# Fitting a minibinder to the loops and strands of a probable thioesterase

Let's begin with a leucine. It sits in a loop of our target, a probable thioesterase from Bacteroidota, just after a pair of lysines. Our 91-residue minibinder meets it in two ways, with nonpolar groups around its side chain and a hydrogen bond to its backbone. All the structures and outcomes we'll discuss are computed, and none comes from a measured affinity.

The target sequence: MKKSTYSFRVRYGETDKMGVVYHANYAQYLELGRTEWLRNIGFSYKWMEDNNIILPVINLNINYKKSAYYDDELCVVTKLKKLPTYRIEFYYEIRNNSGEILVTAETTLVFINNETKKLMKAPNYLLEKLKE

The starting binder: MSEILKAFREAAEDVEEEYDEDDDDDDEEDFVKLINKVIDLLIKFHKNGEISLGALDKLIFALLKIFAEADLDDFISKVAKALDSYEKEFS

Modelled complex:
Amino acid sequence: MKKSTYSFRVRYGETDKMGVVYHANYAQYLELGRTEWLRNIGFSYKWMEDNNIILPVINLNINYKKSAYYDDELCVVTKLKKLPTYRIEFYYEIRNNSGEILVTAETTLVFINNETKKLMKAPNYLLEKLKE
Amino acid sequence: MSEILKAFREAAEDVEEEYDEDDDDDDEEDFVKLINKVIDLLIKFHKNGEISLGALDKLIFALLKIFAEADLDDFISKVAKALDSYEKEFS
């Protein structure tokens, strides 16, 4: 599946007194990568909101391999694991400028109709964007 | 809550009786039907004042997590266990 890369710089507020990124902030970096991945195929959270679809994360697995520090330039590589059904699953790598893998991760999200609160299939609009 | 669990077990038995081991494509839709049936019942319980909004949200999230993690063979057992466990917490 097509991969996406999103680059950012670690901010001071994301680090402890030693300048090391707090582990909890990596989840937010993954969200940045996932959002960019969707945007790159022409799909948006705005469209889902307008169509009463929510996409909650229901499983997150993060493997921490190396620390990141204040002012490091990092990138999130994001890949779709397989075509969505009722679930959409992503694989991630967070890398530094040297190409070292700092974190690997996986997320599972589910499509929910916000009015009925029921599980639904991935919208056809998303599936069409994946073909483009 | 015990009423929801009973209804879920009855629906799960119907799905198991109709399960075609040679056709795996229908399994996810059967899981979704069961989960959505439980969600309807939980919403009814909330509207009747039998569970709080917080309990409703926790239970829906737990069901969705099981759906995302479980395979078909374990699905029915895990949902029944989650419903029973949360019944004890909120009773």
């Amino acid at each position: 599946m097509k991969k996406s890369t999103y680059s950012f710089r670690v901010r001071y507020g994301e680090t402890d007194k030693m300048g090391v990124v707090y582990h909890a902030n990596y989840a937010q970096y993954l969200e940045l990568g996932r959002t960019e991945w969707l945007r790159n195929i022409g799909f948006s959270y705005k469209w889902m909101e307008d169509n009463n679809i929510i996409l909650p994360v229901i499983n997150l697995n993060i493997n921490y391999k190396k620390s990141a520090y204040y002012d490091d330039e990092l990138c999130v590589v994001t890949k779709l694991k397989k075509l969505p059904t009722y679930r959409i699953e992503f694989y991630y790598e967070i890398r530094n400028n040297s190409g070292e893998i700092l974190v690997t991760a996986e997320t599972t999200l589910v499509f929910i109709n916000n009015e009925t609160k029921k599980l639904m299939k991935a919208p056809n609009y998303l599936l069409e964007k994946l073909k483009e | 809550m015990s009423e929801i669990l009973k209804a879920f077990r009855e629906a799960a038995e119907d799905v198991e009786e109709e399960y075609d081991e040679d056709d795996d494509d229908d399994d996810e839709e059967d899981f979704v039907k069961l989960i959505n049936k439980v969600i309807d019942l939980l919403i009814k319980f909330h509207k009747n004042g039998e569970i709080s909004l917080g309990a409703l949200d926790k239970l829906i999230f737990a069901l969705l997590k099981i759906f995302a993690e479980a395979d078909l063979d374990d699905f029915i057992s895990k949902v029944a266990k989650a419903l029973d466990s949360y019944e004890k917490e909120f009773s």

That leucine is the target's L119. Against it lie the binder's V32 and I35 from helix 2, and L64 and F67 from helix 3, while binder N36 supplies the hydrogen bond. Helix 2 also pairs its acidic E28, E29 and D40 with the target's R87, K121 and K118, respectively. Helix 3 extends over the target's strands at I58 and V110.

A script chooses the swaps. Each variant is built on the best design so far, which I'll call the incumbent, and is then compared with it.

## The nonpolar surfaces at target I58 and L119

We start in helix 3 with F61W. In the presence of this swap, predicted binding appears essentially unaffected. The binder's phenylalanine only grazes target I58, whereas tryptophan, with its larger ring system, rests against both P56 and I58. So we cover more of the target without an evident return, and the starting design remains the incumbent.

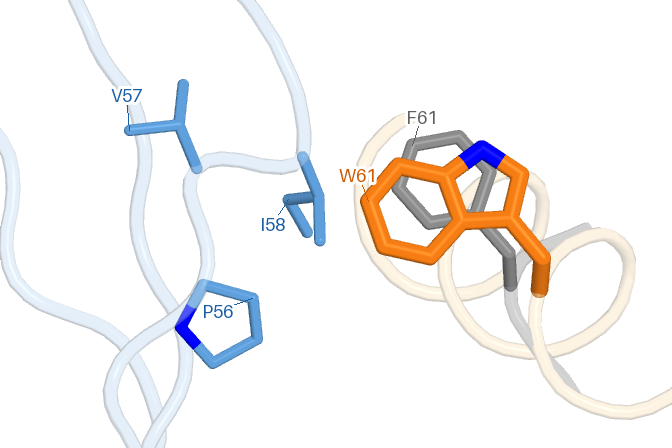
F61W beside target P56, V57 and I58, with the old side chain in gray, the new one in orange and the target's residues in blue. Each close-up shows one of several predicted models, with close polar atoms joined by dashes; some don't hold up in repeat predictions, and the text doesn't count them.

Over in helix 2, consider V32I: predicted binding goes down. Valine and isoleucine touch the same target residues, Y86 and L119, and differ by a single carbon. The contacts alone don't explain the loss, but a reasonable inference is that there is little spare room here. We keep the valine.

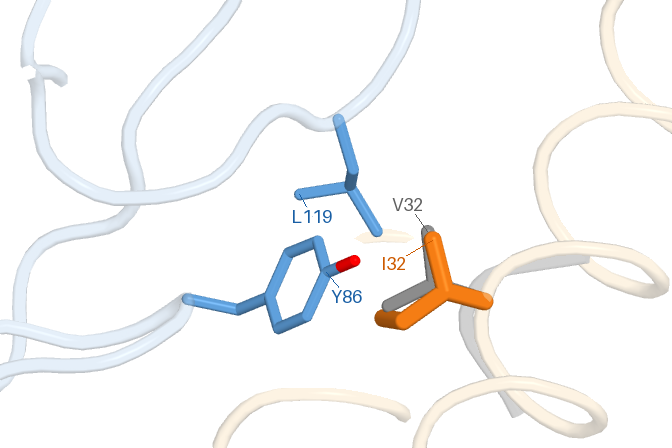
V32I with target Y86 and L119.

Back in helix 3 we have A68V, which, against the incumbent, likely wins on computed binding. Alanine reaches only target I58. Valine keeps that contact and extends to T108, and the binder's L64 now settles against I58 too. Presumably the branched side chain fills space over the strands that a lone methyl group leaves open. A68V is carried forward as our new incumbent.

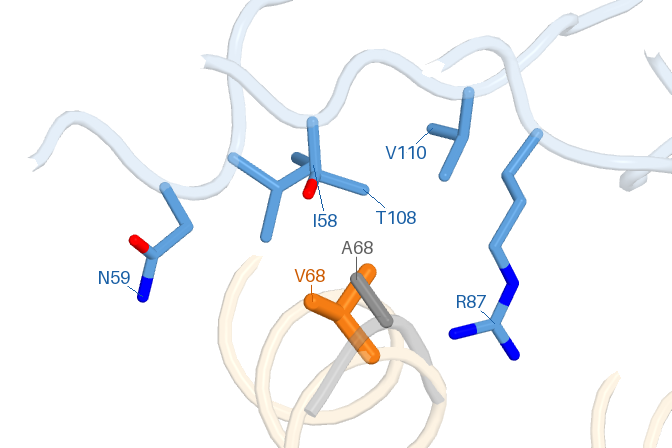
A68V among target I58, N59, R87, T108 and V110.

Now a pair of swaps in helix 2, V32L/I39Y. Next to the incumbent, this variant is predicted to bind far worse. Beforehand, binder V32 lies against target Y86 and L119, and binder I39 against target K117 and K118. Afterward, the binder can't be placed reliably, so we have no new contacts to read. Both side chains grow, which makes crowding plausible, though we can't divide the blame. Neither swap stays.

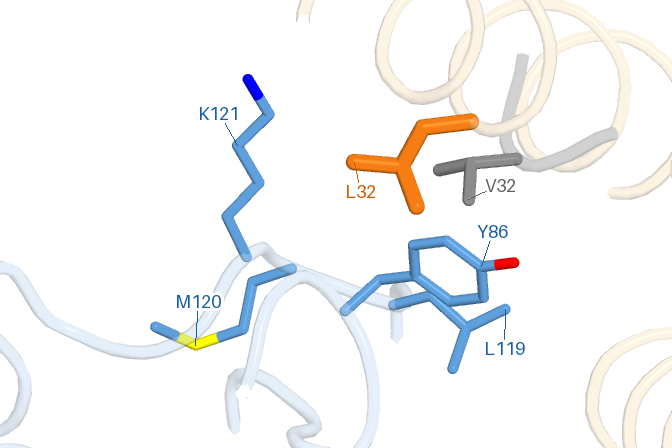
The V32L swap, with target Y86, L119, M120 and K121.

Take the binder carrying D40Q/K65M, which is expected to underperform the incumbent by a wide margin. In helix 2, D40 forms a salt bridge with target K118. Neutral glutamine still touches that lysine and hydrogen-bonds to the backbone of target T116, but the charge pairing is gone, and binder I39 slips off K118. In helix 3, methionine meets target I58 just as lysine does. I suspect the lost salt bridge, although the paired swaps leave that unproven.

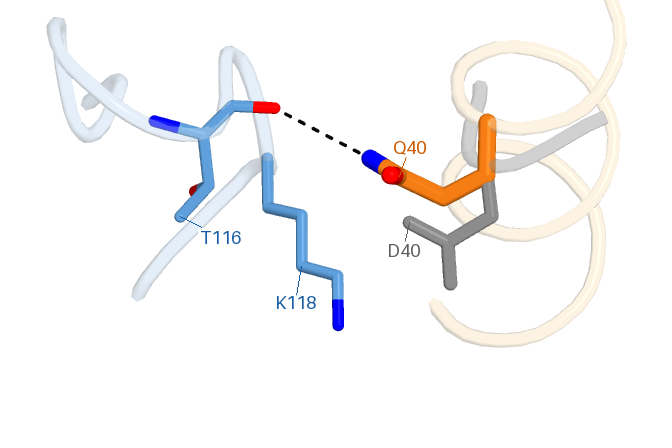
D40Q near target T116 and K118.

For E29L/L64N, the prediction is that the pair makes the binder bind worse. At binder position 29, a salt bridge to target K121 gives way to a nonpolar contact with Y86. At position 64, leucine spans the target's I58, V110, I112 and L119, while asparagine retains only I58. An amide is generally a poor partner for such an oily patch, so either swap could be costly. The A68V design stays in place.

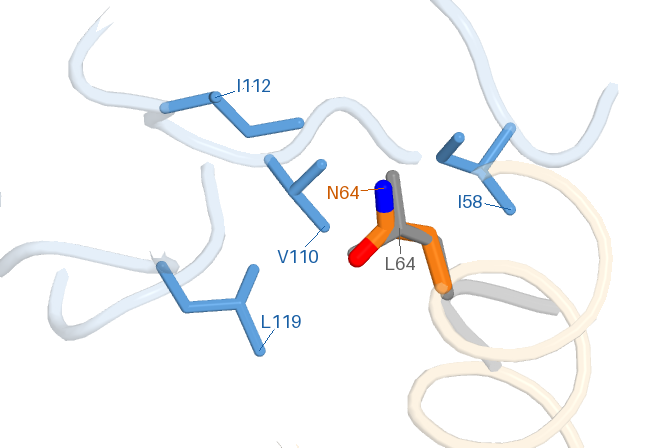
L64N facing target I58, V110, I112 and L119.

## Target Y86, R87 and the lysine-rich loop

Let's turn to F67R in helix 3. With this swap present, modelled binding appears greatly diminished. The binder's phenylalanine nestles among target Y86, R87, V110 and L119, and its backbone hydrogen-bonds to R87. Arginine gives up those contacts and brings a positive charge close to that positive target residue.

The disturbance spreads. Binder E28 loses its salt bridge to R87, and binder I39 and I60 come away from target K118 and K117, respectively. New backbone hydrogen bonds from binder L64 and I66 to R87 evidently don't compensate. Lost nonpolar contact and charge repulsion probably both contribute.

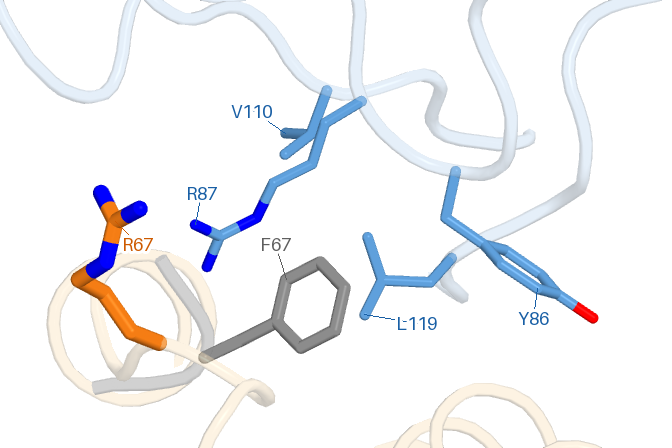
F67R amid target Y86, R87, V110 and L119.

What about N36R, in helix 2? Predicted binding goes down sharply. The binder's asparagine leans on target K118 and hydrogen-bonds to the backbone of L119; with arginine, no trustworthy arrangement of the complex emerges. A bond to the backbone demands a fairly exact distance and angle, so my inference is that the short amide fits where a long, charged side chain cannot. N36 stays.

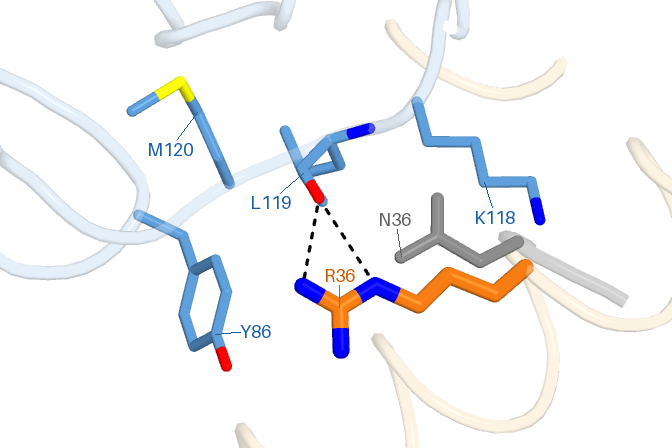
N36R with target Y86, K118, L119 and M120.

On the same helix comes V32F/I35L. Against the incumbent, it likely loses heavily on predicted binding. Locally, little seems amiss: phenylalanine keeps target Y86 and L119 and adds M120, and the new leucine still meets L119. But farther along, the binder's I39, I43 and I60 all lose touch with target K117. Extra bulk in one place may be levering the binder away in another, though neither swap is tested alone. We discard both.

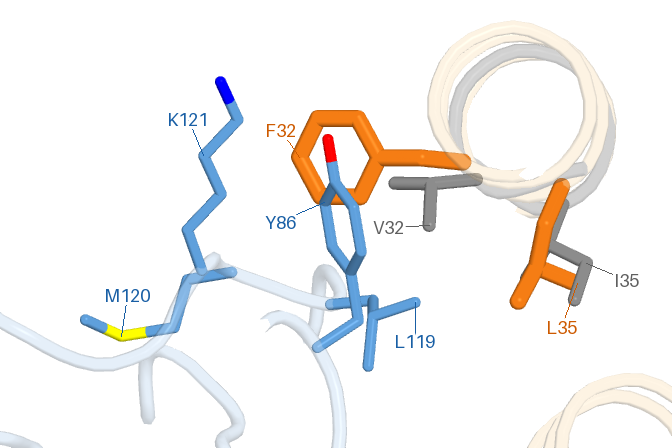
V32F/I35L alongside target Y86, L119, M120 and K121.

Move along helix 2 to I43R. Compared with the incumbent, this variant is computed to bind about equally well. Isoleucine rests against target K117. Arginine preserves that contact, adds one with T116, and hydrogen-bonds to the target backbone at E115 and T116. Such bonds may gain little if they merely replace bonds to water. A tie leaves the incumbent as it is.

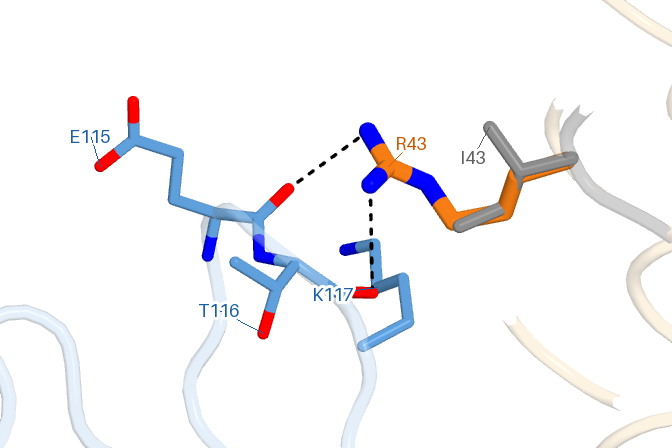
I43R next to target E115, T116 and K117.

Here is the binder with E28H/I39D, both in helix 2, and it falls far short of the incumbent in predicted binding. Binder E28 normally hydrogen-bonds to target T85, lies against Y86 and forms a salt bridge with R87, while binder I39 lines target K117 and K118. The variant's placement is too uncertain to interpret. Histidine, being mostly neutral, would probably forfeit the salt bridge. Aspartate may sound attractive beside lysines, but much of a lysine is hydrocarbon, which isoleucine may suit better. Either loss could matter.

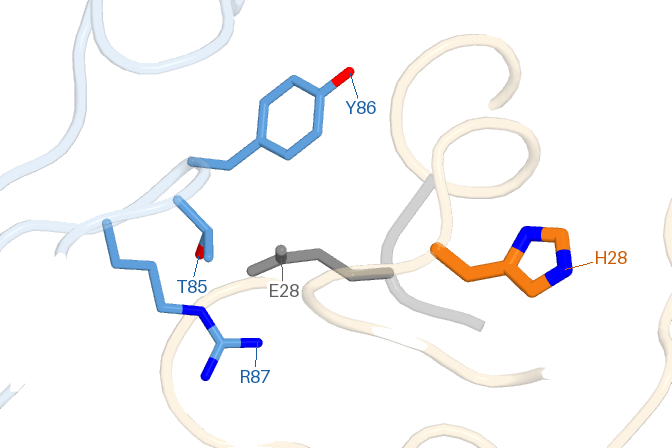
E28H with target T85, Y86 and R87.

The pair I39N/F61L changes both contacting helices, and the computed verdict is much weaker binding. Asparagine at binder position 39 only brushes target K117, where isoleucine lies along both K117 and K118. Leucine at position 61 scarcely reaches target I58, which the incumbent's phenylalanine now contacts properly. Both swaps thin out the nonpolar contact, a plausible cause of the drop, and we keep neither.

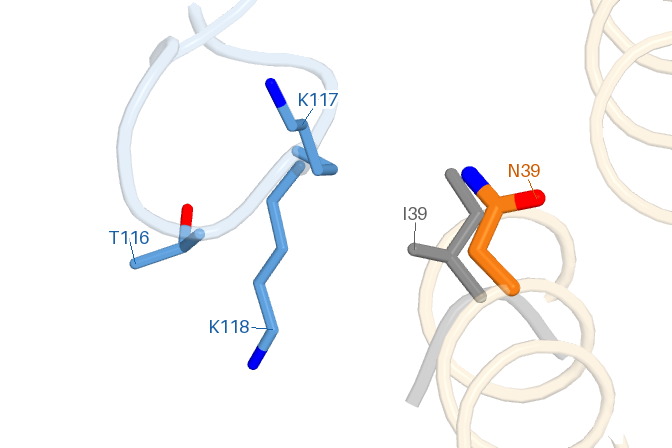
I39N beside target T116, K117 and K118.

Next is I43Y/F67I. In the presence of these swaps, predicted binding appears severely reduced. We are replacing the binder's isoleucine beside target K117 and its aromatic ring among target Y86, R87, V110 and L119, and the resulting complex has no dependable geometry. Since position 43 accepts arginine, I lean toward the missing ring as the cause: isoleucine is nonpolar but has a very different shape. Still, the tyrosine could contribute. Our incumbent continues to carry only A68V.

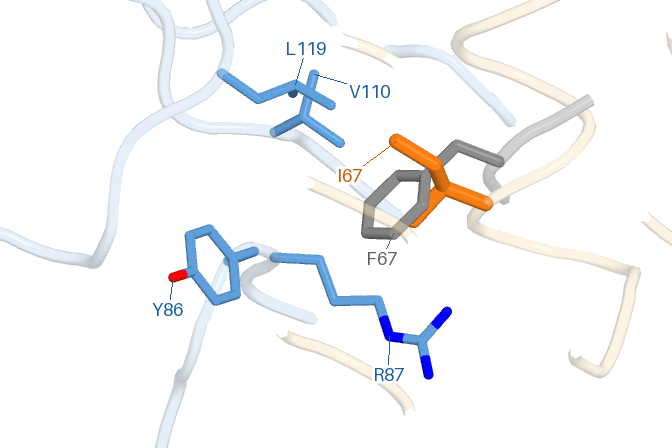
F67I among target Y86, R87, V110 and L119.

## The target backbone at T116 and K117, and the binder's periphery

Consider L64Y/L72Y, in helices 3 and 4: predicted binding goes up. Tyrosine at binder position 64 keeps leucine's contacts with target I58, I112 and L119, gives up V110, and adds a hydrogen bond to the backbone of K117. Meanwhile, binder I43 loses its contact with K117. Position 72 makes no consistent contact with the target as either residue.

Tyrosine offers a ring for the nonpolar patch and a hydroxyl for the backbone beside it, which makes Y64 an appealing explanation. But Y72 could act through the binder's own fold, and we can't separate the two. Both join A68V in the new incumbent.

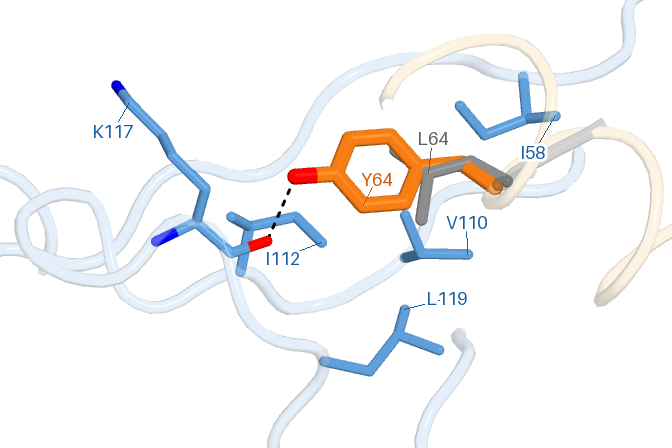
L64Y with target I58, V110, I112, K117 and L119.

Against this incumbent, V32A/S77K likely ties on modelled binding. Alanine in helix 2 still reaches target Y86 and L119, and position 77, in helix 4, has no lasting target contact before or after. Elsewhere, binder N36 gains contact with L119, binder E29 loses a hydrogen bond to Y86, and binder F67 no longer rests against target R87. At least in this pairing, position 32 seems to tolerate shrinking, which fits the idea of limited room. Neither swap is adopted.

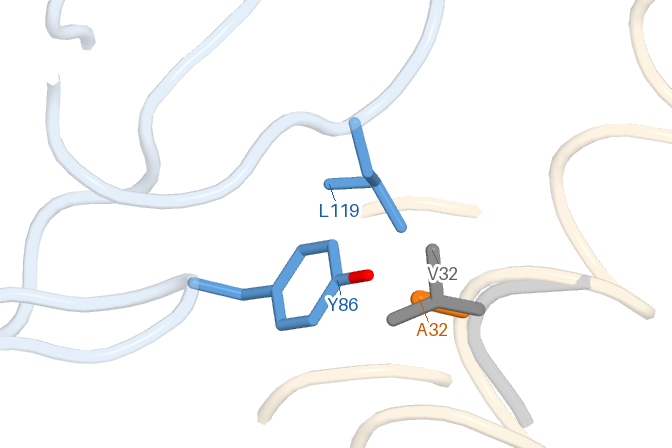
V32A beside target Y86 and L119.

Now D71P, in the binder loop between helices 3 and 4. Next to the incumbent, the variant is expected to bind about as well. Proline restricts the backbone and removes a negative charge, but neither it nor the aspartate engages the target steadily. A hydrogen bond appears between binder E69 and target N59, without a clear benefit, so we retain the aspartate.

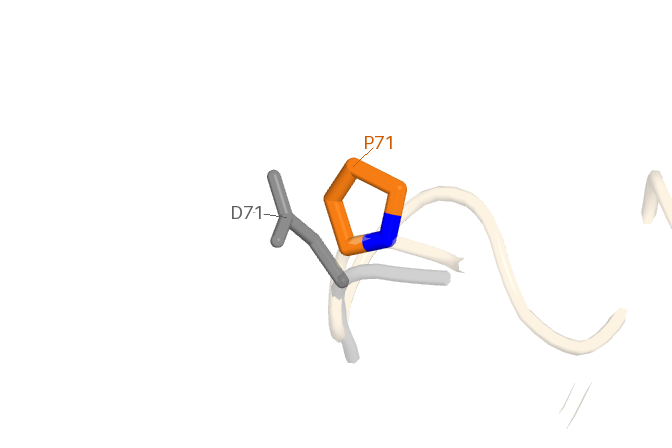
D71P, with no target residue near enough to draw.

In another loop, take the binder carrying D23P, which roughly matches the incumbent in predicted binding. Again, neither the old nor the new residue has a regular partner on the target. Binder V68 loses a backbone hydrogen bond to target R87, apparently at little cost. The incumbent is unchanged.

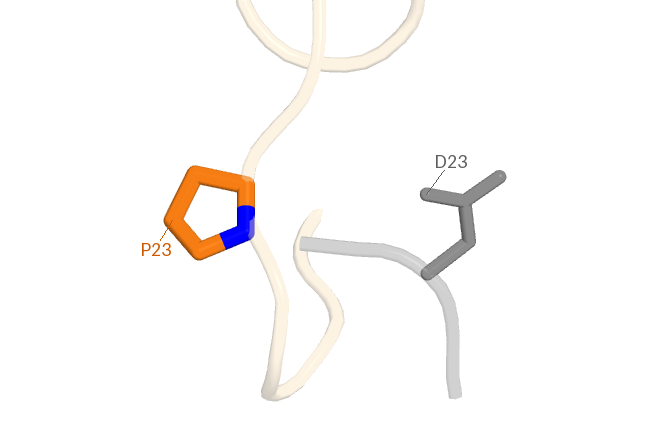
D23P, with the old binder overlaid on the new pose and no target residue close enough to draw.

We return to helix 2 for I43N, which makes no appreciable difference to computed binding. In this incumbent, isoleucine just skims target T116. Asparagine hydrogen-bonds to that residue's backbone, and binder D40 now nestles against target K118. As with arginine at this position, a new polar contact isn't sufficient to displace the incumbent.

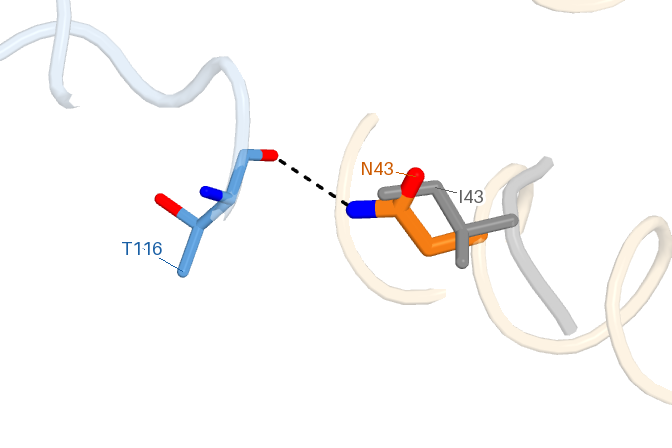
I43N next to target T116.

Then we have I43N/F45R, both in helix 2. With the two swaps present, predicted binding appears enhanced. Asparagine again replaces a glancing contact with a hydrogen bond to the backbone of target T116, while neither phenylalanine nor arginine at position 45 holds a contact with the target. The binder also gains contacts from N36 to target L119 and from D40 to target K118, plus the hydrogen bond from E69 to target N59.

Because I43N alone ties, F45R seems to matter, by itself or together with the asparagine. The contacts don't tell us why, since each of those gains also turns up in a tied variant. Both swaps are kept.

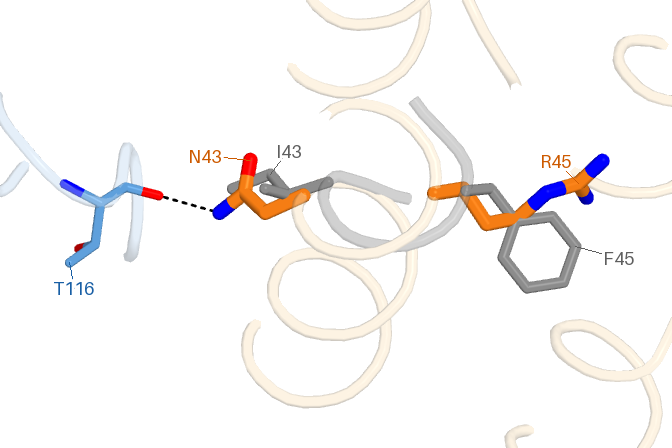
I43N/F45R, with target T116.

## The interface as a whole

Our overall best design carries I43N/F45R/L64Y/A68V/L72Y. It is predicted to bind far better than the starting binder, and its interface is modelled with confidence.

Its sequence: MSEILKAFREAAEDVEEEYDEDDDDDDEEDFVKLINKVIDLLNKRHKNGEISLGALDKLIFALYKIFVEADYDDFISKVAKALDSYEKEFS

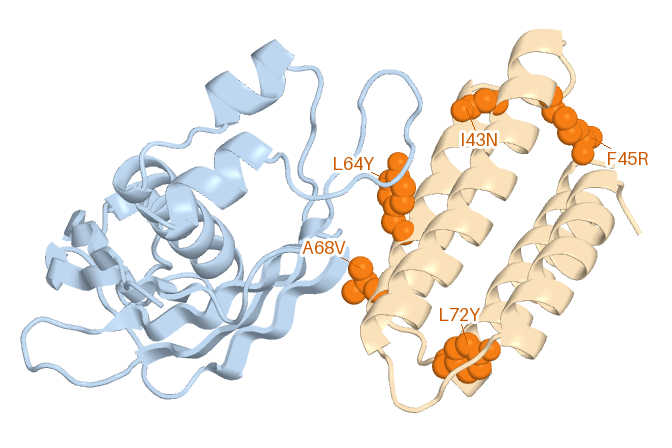
The whole final complex, with the target in pale blue, the binder in pale orange and the side chains that differ from the start as orange spheres.

So what does this target want from a binder? On helix 3, the predictions favor well-fitted nonpolar side chains: phenylalanine at 67 among target Y86, R87, V110 and L119, and valine at 68 over target I58 and T108. At binder position 64 they favor a large, mostly nonpolar residue, with tyrosine also able to reach the backbone of target K117. That tyrosine's gain comes paired with Y72, so I would keep them together.

On helix 2, they favor a small nonpolar residue at 32, asparagine at 36 for the backbone of target L119, and isoleucines at 35 and 39 along the same target loop. They also favor keeping the binder's acids at 28, 29 and 40 opposite target R87, K121 and K118, although the evidence for these isoleucines and acids comes only from paired swaps. Binder position 43 is more permissive, and its asparagine is best taken together with R45.

As for what to avoid, the predictions argue against extra bulk at binder position 32, arginine at 36 or 67, and probably small polar side chains at 39 or 64. They favor a binder that fits closely around the target's loop leucine, hydrogen-bonds to the backbone of that loop, and meets the surrounding positive charges with acidic side chains.